Researcher: The binder, an antibody Fv with chains VH and VL, covers a mostly helical face of its target, the DUF2188 domain-containing protein from an Actinomycetes bacterium. What does that face offer? Residues are numbered sequentially along each chain.
Target: MNDLDQANRYLVRVERARDGWEVRILDPHGSVVWTRHCSGEAEARTFASTVRQHVYWLSSEKFREYYRLDGDQVAGEAD
Starting binder, VH and VL: VH: QVQLVQSGAEVAKPGTSVKLSCKASGYTSDLVLTQWVKQRPGQGLEWIGTIFPELGITGYAQKFQGKATLTADKSSKTVYMHLSSLASEDSAVYYCARIIIDLFKNEDYWGQGTSVTVSS VL: DIVMTQSHLSMSTSLGDPVSITCKASQDVHDILAWYQQKPGQSPRRLIYSAFQRDIGVPDRFTGSGAGTDFTFTISSVQAEDLAVYYCQQMFGTKYTFGGGTKLEIK

The predicted pose of the binder on its target:
């Protein structure tokens, strides 16, 4: 873990969905702020692995920019 | 068609330093990291460090802290590794590898390797 | 640093037989693990990333499985061109680590 570990606190989860699989990004407060539908578990796991690497490499600000989380209600966005 | 070209072989004396380069062509991406890997003759792969030029972030294996320094020139798509205080154990082939980790693309490219020989 | 252990330094097998190579991480690395092939005199080539995902152009006889700390790389039917050393690498965070390598020899 590097110095970004404490700054970027987004979480990534893979969830079974009714018609496939979902990759979800949660903000530090536990709210789902981004969702991607995947048809299979393998696709979802691969995608989630990529997002986790982005969490570790990107600051919270850069991460929000890359995933276009600006304008969604994340507690830090009101700042 | 991504291509990684590493600088040529180096012969150096103990106690000196060398600077190796790794230049890429043929791609554009915001999320490209470069890793450097050491391999002594007949030995396994050792990870030296990784640089993420867009963010100016580096990570090093504990063994190589103080030995290796990674820098980048974004305009020329070149990454450099500086090896200091060379000793016989630094004689090896050094690879650069670039990993594109974009949202929809995960690709791995390796340079041809650069031989460094440290001789007294 | 996270230690990656490949318990077998070498393995010998016959053409057409399956072979499995294991890799164990000293800490949870989730599924952020790659497998590399290095043939004699060549640069390494990544075959598997994200523990199970084949790179483009990698034959389907190569598979990967596992998560967390225990990972397996399998060649379902060994071919002559599979003579190589195989390495795992964890890529969790910004500090990566290779396993020690497993040399595959064909009888």
């Amino acid at each position: 873990m590097n110095d970004l570990d404490q700054a970027n606190r987004y979480l990534v989860r893979v969830e079974r969905a009714r018609d496939g699989w979902e990759v979800r990004i949660l903000d530090p407060h536990g709210s789902v702020v981004w969702t991607r539908h995947c048809s299979g578990e393998a696709e979802a796991r691969t995608f989630a692995s990529t997002v986790r690497q982005h969490v570790y490499w990107l600051s919270s600000e850069k991460f929000r920019e890359y995933y276009r989380l600006d304008g969604d209600q994340v507690a830090g966005e009101a700042d | 068609q991504v291509q990684l070209v590493q600088s040529g072989a180096e012969v150096a004396k103990p106690g000196t330093s060398v600077k190796l380069s790794c230049k890429a062509s043929g791609y554009t991406s915001d999320l490209v990291l470069t890793q450097w890997v050491k391999q002594r003759p007949g030995q396994g792969l050792e990870w030296i460090g990784t640089i993420f030029p867009e963010l100016g972030i580096t990570g090093y294996a504990q063994k190589f802290q103080g030995k290796a320094t990674l820098t980048a020139d974004k305009s020329s798509k070149t990454v450099y590794m500086h090896l200091s205080s060379l000793a016989s154990e630094d004689s090896a082939v050094y690879y650069c590898a670039r990993i594109i980790i974009d949202l929809f693309k995960n690709e791995d490219y390796w340079g041809q390797g650069t031989s460094v020989t440290v001789s007294s | 640093d996270i230690v990656m252990t490949q318990s077998h330094l070498s393995m010998s097998t016959s053409l057409g037989d399956p072979v499995s190579i294991t890799c164990k991480a000293s800490q949870d690395v989730h599924d952020i693990l790659a497998w590399y092939q290095q043939k004699p005199g060549q640069s390494p080539r990544r075959l598997i990333y994200s523990a199970f995902q084949r790179d483009i152009g990698v034959p389907d006889r190569f598979t990967g499985s596992g998560a967390g700390t225990d990972f397996t790389f399998t060649i379902s039917s060994v071919q002559a061109e599979d003579l190589a050393v195989y390495y795992c690498q964890q890529m969790f965070g910004t500090k990566y680590t290779f396993g020690g390598g497993t040399k595959l020899e064909i009888k």

Modeller: It offers aromatic residues (F47, Y56, W57, Y66, Y67) set among basic ones (R36, R45, R52, K62), with polar S49, Q53 and H54 between them. VH sits over W57, H54, F47 and Y66, and VL over A42, R45, S49, R52 and Y56. Structures and binding changes alike are computed here, and no measurement has confirmed them.

Researcher: Start with VH, L to E at position 103. L103 packs against target F47, Y66 and Y67, and its backbone hydrogen-bonds to Y66. In what direction, if any, is this edit predicted to move binding?

Modeller: Downward, by a large predicted margin, so the starting design stays the reference. The model finds no pose it trusts, so there are no new contacts to read. A likely reason is that E puts a negative charge among aromatic rings.

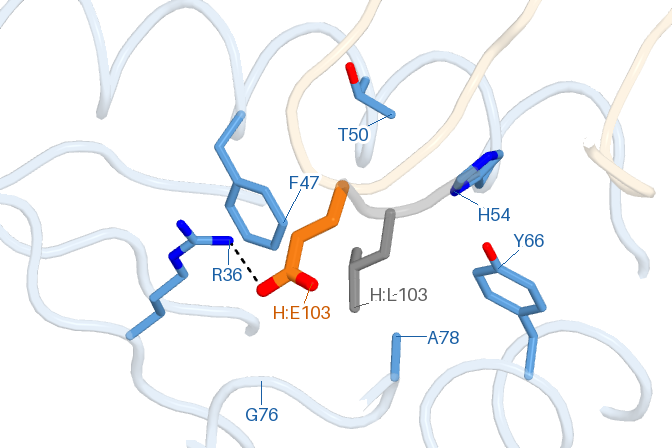
Close-up of VH L to E at position 103, with the old side chain gray, the new one orange and target residues including F47, H54 and Y66 blue. The close-ups each come from a single predicted structure, whose polar contacts are dashed; the discussion ignores those that don't recur across predictions.

Researcher: Now four edits together: in VH, L to R at 31, I to L at 101 and F to W at 104; in VL, F to Y at 52. L31 packs on target H54 and Y66, I101 on Q53 with a backbone hydrogen bond to H54, F104 on R36 and F47, and VL F52 on A42 and R45. Does the set help or harm predicted binding?

Modeller: It harms it, according to the model, and the reference is unchanged. No dependable pose emerges. R31 would bring positive charge to a spot where L packed on a ring, which may contribute, but the four effects can't be separated.

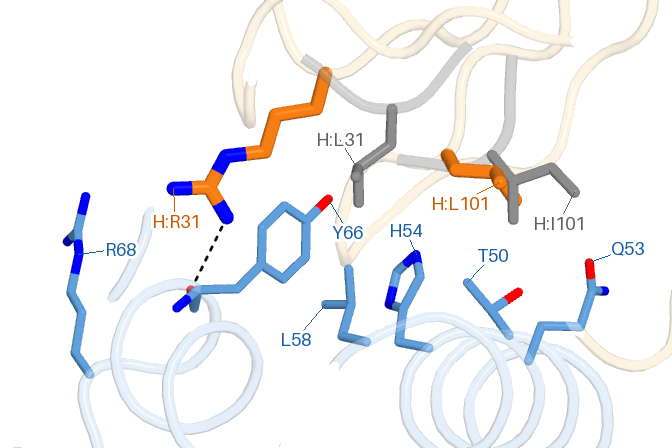
Close-up of VH I to L at position 101 and L to R at position 31, with target residues including Q53, H54 and Y66.

Researcher: Next, VH L to D at 33 with VL Y to K at 49. L33 packs on target W57, while Y49 only grazes T46. Where is this variant predicted to land relative to the reference?

Modeller: Below it, so the reference holds. The predicted complex is too uncertain to give contacts. Charged D is probably a poor partner for the broad, greasy ring of W57, though K49 may share the blame.

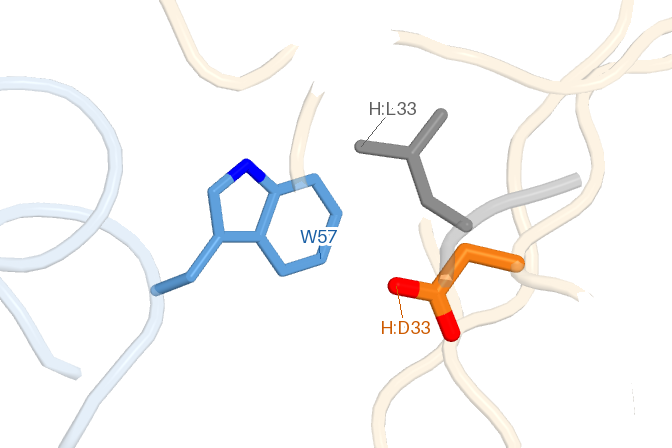
Close-up of VH L to D at position 33, laid onto the earlier design's pose, with target W57.

Researcher: Back to VH L103, the residue on F47, Y66 and Y67, this time L to Y alone. Which way does predicted binding go?

Modeller: Downward, so L103 stays. Again the model can't place the binder with confidence. Y is bulkier than L and carries a polar hydroxyl; either could be the problem.

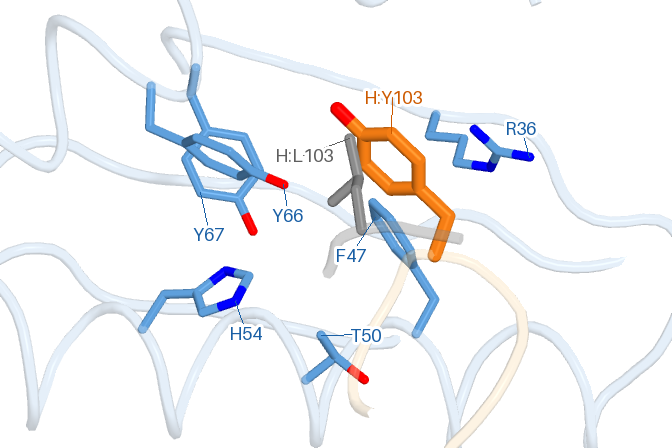
Close-up of VH L to Y at position 103, with target residues including F47, Y66 and Y67.

Researcher: Then take the hydroxyl away: VH L to F at 103, together with VL T to M at 94, where T94 barely reaches target W57. Does the pair help or harm?

Modeller: It harms predicted binding, and the reference remains. No trustworthy pose comes back. Since F has no hydroxyl, size looks the likelier trouble at 103, but T94M clouds that reading.

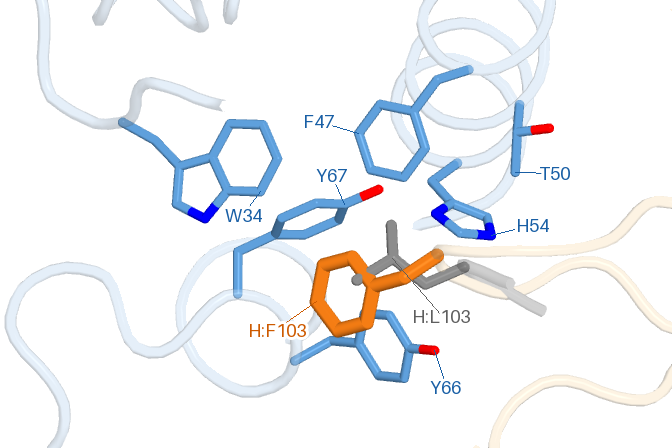
Close-up of VH L to F at position 103, with target residues including F47, Y66 and Y67.

Researcher: What about VH L to W at 103 with VL D to L at 31? D31 hydrogen-bonds to target S49 and forms a salt bridge with R52. Where does the model place this variant?

Modeller: Far below the reference, which stands. The pose is unreliable once more. W is larger still than F, and L31 gives up the negative charge facing R52. Both plausibly hurt, and the prediction doesn't apportion the loss.

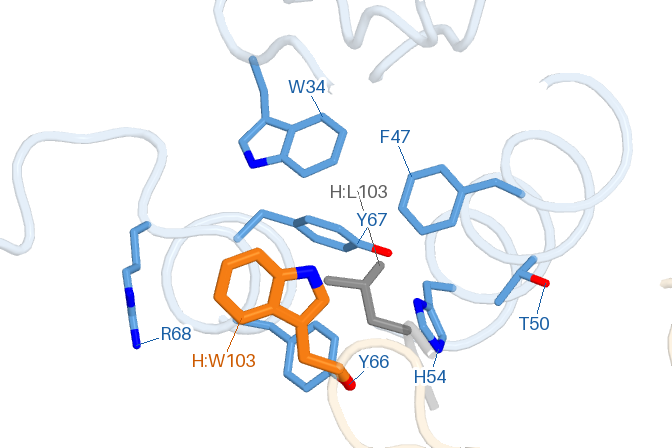
Close-up of VH L to W at position 103, with target residues including F47, Y66 and Y67.

Researcher: Another four: VH L to V at 31 and F to V at 104, VL F to M at 52 and F to W at 92. The old residues pack on H54 and Y66, on R36 and F47, on A42 and R45, and on Y56, in that order. In what direction is binding predicted to move?

Modeller: Downward, and by a lot; nothing is carried forward. With no settled pose, the contacts can't say which edit matters. Three of the four swaps shrink or remove an aromatic side chain or trim a greasy one, so lost packing is a reasonable guess.

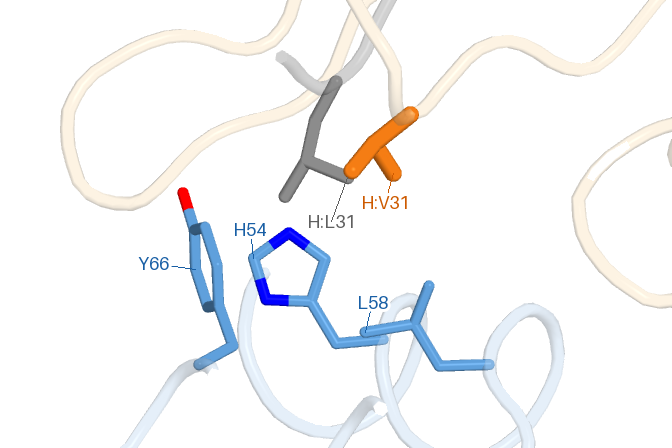
Close-up of VH L to V at position 31, with target residues H54, L58 and Y66.

Researcher: Two edits now: VH F to Y at 52, where F52 packs on target W57, and VL D to E at 31, where D31 contacts S49 and R52. Help or harm?

Modeller: The pair helps greatly, by prediction, and both edits enter the new reference. Y52 keeps W57 and adds L58. E31 trades S49 and R52 for a salt bridge with R45, perhaps because its side chain is longer. Nearby, VH L31 gains L58, L55 gains S59 and I57 gains Q6. The credit belongs to the pair.

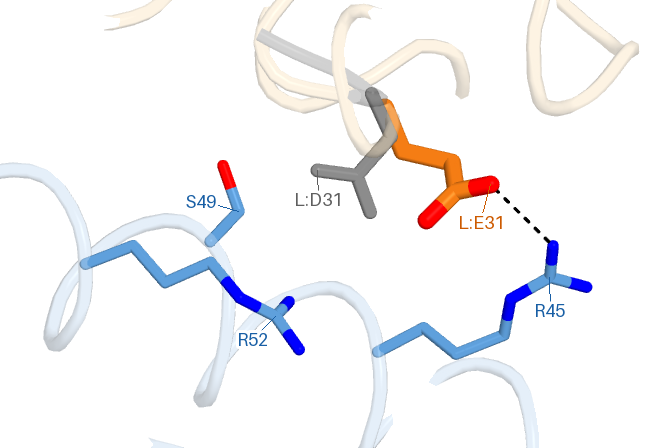
Close-up of VL D to E at position 31, with target residues R45, S49 and R52.

Researcher: On that reference, try VL F to M at 92. F92 packs on target Y56. Where does the variant land?

Modeller: Below the reference, the model expects, so F92 stays. M92 still touches Y56, but VH I101 loses H54 and VL T94 loses Y56. M lacks the flat ring that F can set against Y56, which may be the cost.

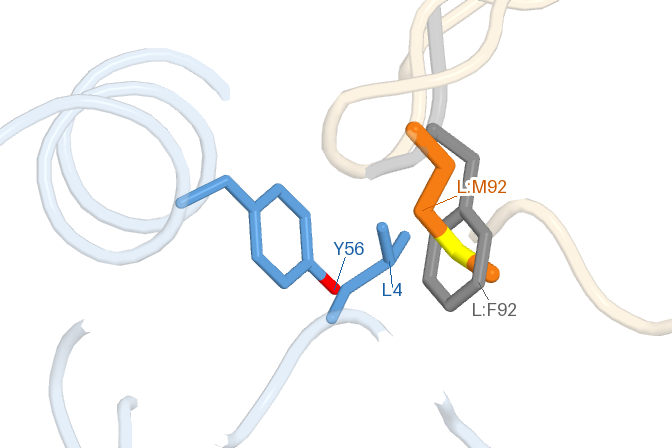
Close-up of VL F to M at position 92, with target residues L4 and Y56.

Researcher: Four more: VH Y to F at 52, I to L at 57 and I to D at 101, with VL E to S at 31. Y52 packs on W57 and L58, I57 on Q6 and W57, and I101 on Q53 and H54 with its backbone bond to H54; E31 pairs with R45. Which direction?

Modeller: Sharply downward, as predicted, and the reference is kept. No firm pose is found. S31 can't form the salt bridge, and D101 puts charge where a greasy side chain packed. Either could matter.

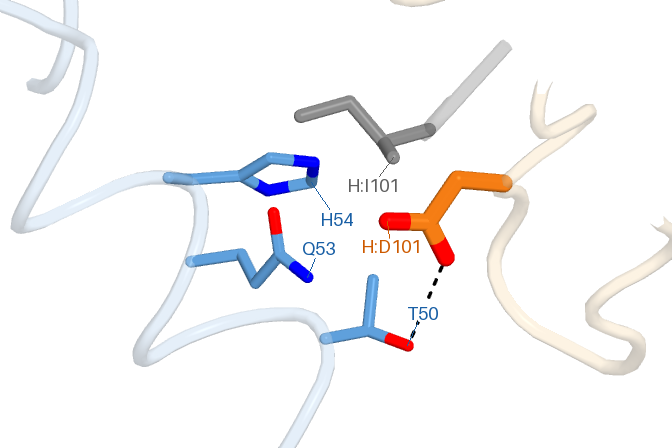
Close-up of VH I to D at position 101, with target residues T50, Q53 and H54.

Researcher: Isolate that position, then: VH I to N at 101, uncharged but polar. Does it help or harm?

Modeller: It harms predicted binding badly, and I101 stays. The backbone bond to H54 survives, but the side chain's packing on Q53 and H54 is gone. That suggests the greasy side chain itself counts here, beyond the backbone bond.

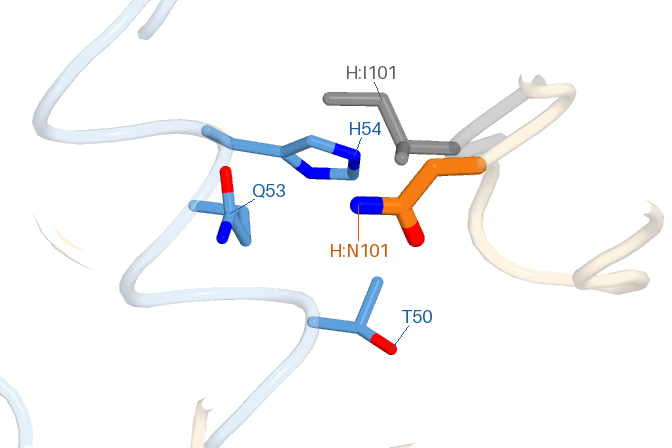
Close-up of VH I to N at position 101, with target residues T50, Q53 and H54.

Researcher: Now VH L to I at 31 with VL I to F at 32. L31 packs on H54, L58 and Y66; I32 on S49, R52, Q53 and Y56. Where does this land?

Modeller: Far below the reference, in the model's ranking, so neither edit is kept. I31 swaps L58 for W57, and F32 loses only S49. VL E31 even gains S49 and R52, while VH L55 loses S59 and I57 loses Q6. These contacts don't account for so large a drop.

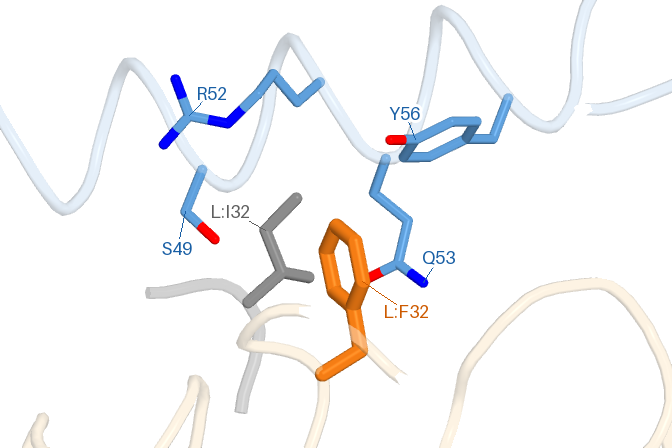
Close-up of VL I to F at position 32, with target residues S49, R52, Q53 and Y56.

Researcher: Two in VL: I to L at 32, and Y to L at 96. Y96 hydrogen-bonds to target W57 and packs on it. Which way?

Modeller: Downward, by prediction, with the reference unchanged. L32 loses Y56, and L96 has no steady contact with the target. L has no polar group in its side chain to replace Y96's hydrogen bond, a probable part of the loss.

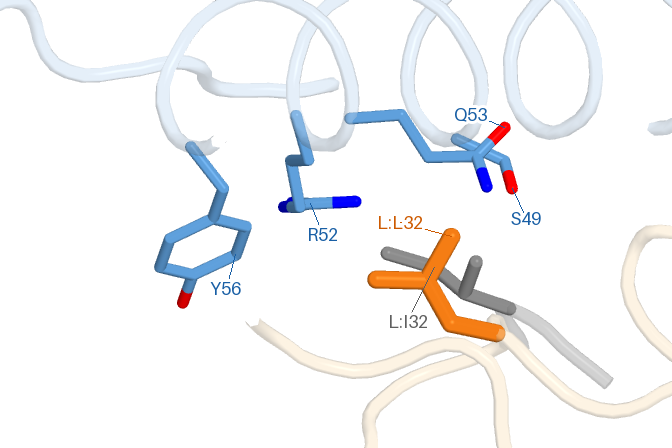
Close-up of VL I to L at position 32, with target residues S49, R52, Q53 and Y56.

Researcher: Next, VH L to I at 31, with VL H to G at 30, E to D at 31 and K to R at 95. VH L31 packs on H54, L58 and Y66, VL E31 pairs with R45, and H30 and K95 have no steady contact. Help or harm?

Modeller: The set does large predicted harm, and the reference holds. I31 loses L58, and D31 merely brushes R52, with the R45 salt bridge gone. D's shorter reach may explain that last change, but the four edits stay entangled.

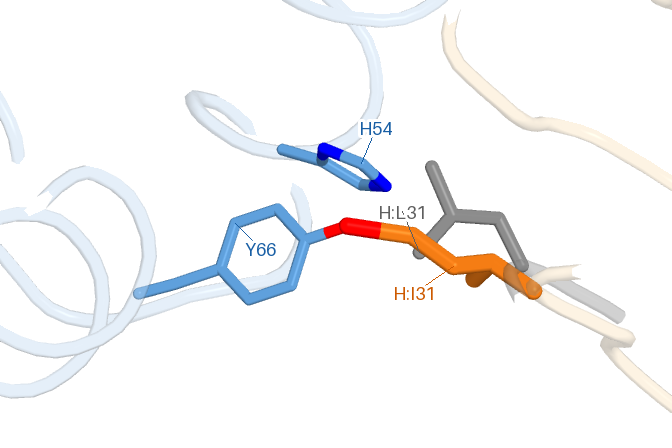
Close-up of VH L to I at position 31, the old binder laid onto the new pose, with target residues H54 and Y66.

Researcher: A single edit: VH I to R at 57, where I57 packs on target Q6 and W57. Where does it land?

Modeller: Above the reference, the model predicts, so R57 is carried forward. Its side chain hydrogen-bonds to the backbone of Y56, W57 and L58 and still packs on W57, though Q6 is given up. R probably gains by adding polar bonds that I can't make.

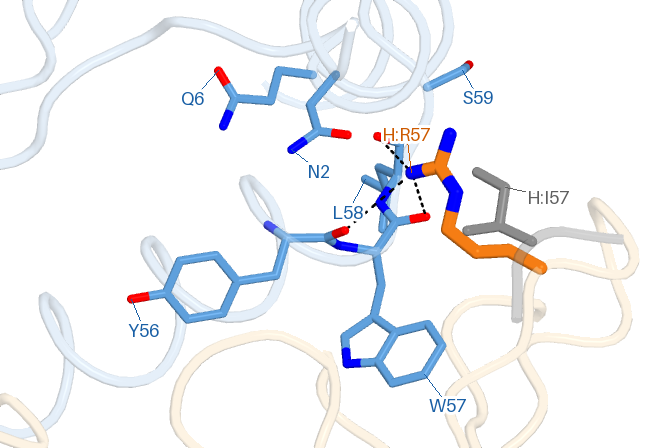
Close-up of VH I to R at position 57, with target residues including Y56, W57 and L58.

Researcher: With R57 in place: VH L to V at 31, L to E at 55 and F to D at 104, plus VL Q to M at 53. L31 packs on L58 and Y66, L55 on L58 and S59, F104 on R36 and F47, and Q53 on T46. In what direction?

Modeller: Upward, in the prediction, and all four join the reference. E55 hydrogen-bonds to S59, including its backbone, and packs on K62. D104 forms a salt bridge with R36, V31 adds H54, and M53 stays on T46. VH E54, itself unedited, now pairs with K62. Acidic side chains beside basic ones are a plausible cause, but the gain belongs to the group.

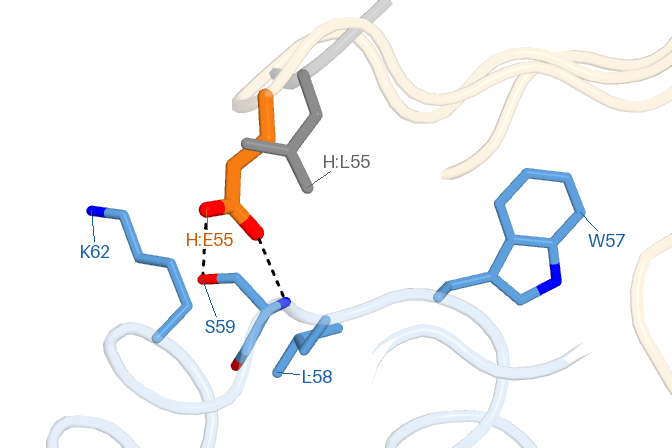
Close-up of VH L to E at position 55, with target residues W57, L58, S59 and K62.

Researcher: Which design is the overall best?

Modeller: This one, predicted to be far better than the start. Whether it really binds is unknown.
Final binder, VH and VL: VH: QVQLVQSGAEVAKPGTSVKLSCKASGYTSDVVLTQWVKQRPGQGLEWIGTIYPEEGRTGYAQKFQGKATLTADKSSKTVYMHLSSLASEDSAVYYCARIIIDLDKNEDYWGQGTSVTVSS VL: DIVMTQSHLSMSTSLGDPVSITCKASQDVHEILAWYQQKPGQSPRRLIYSAFMRDIGVPDRFTGSGAGTDFTFTISSVQAEDLAVYYCQQMFGTKYTFGGGTKLEIK

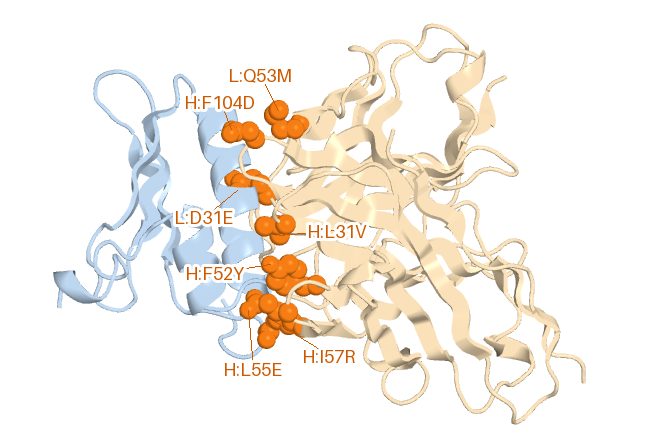
The whole final complex, with the target pale blue, the binder pale orange and the side chains that differ from the start shown as orange spheres.

Researcher: So what does this target want from a binder?

Modeller: The predictions favor a greasy center with polar and charged contacts around it. In VH, keep L at 103 against F47, Y66 and Y67: E and Y each fail alone there, and F and W fail in company. Keep I at 101 on Q53 and H54, since N alone costs a great deal. L33 suits W57, though D was tried only alongside another edit.

Around that center, R57 has the clearest support, because it was tested alone. E55 near S59 and K62, and D104 near R36, look favorable but arrived together. Y52 in VH and E31 in VL also rose as a pair; E31 faces R45, and the sets that changed it to S or D fell. In VL, F92 is preferred to M against Y56, and Y96 is worth keeping for W57, with less certainty.

What to avoid is acid among the aromatic rings around F47 and Y66, bulky rings at VH 103, and polar side chains at VH 101. Negative charge is better spent where R36, R45 or K62 can answer it.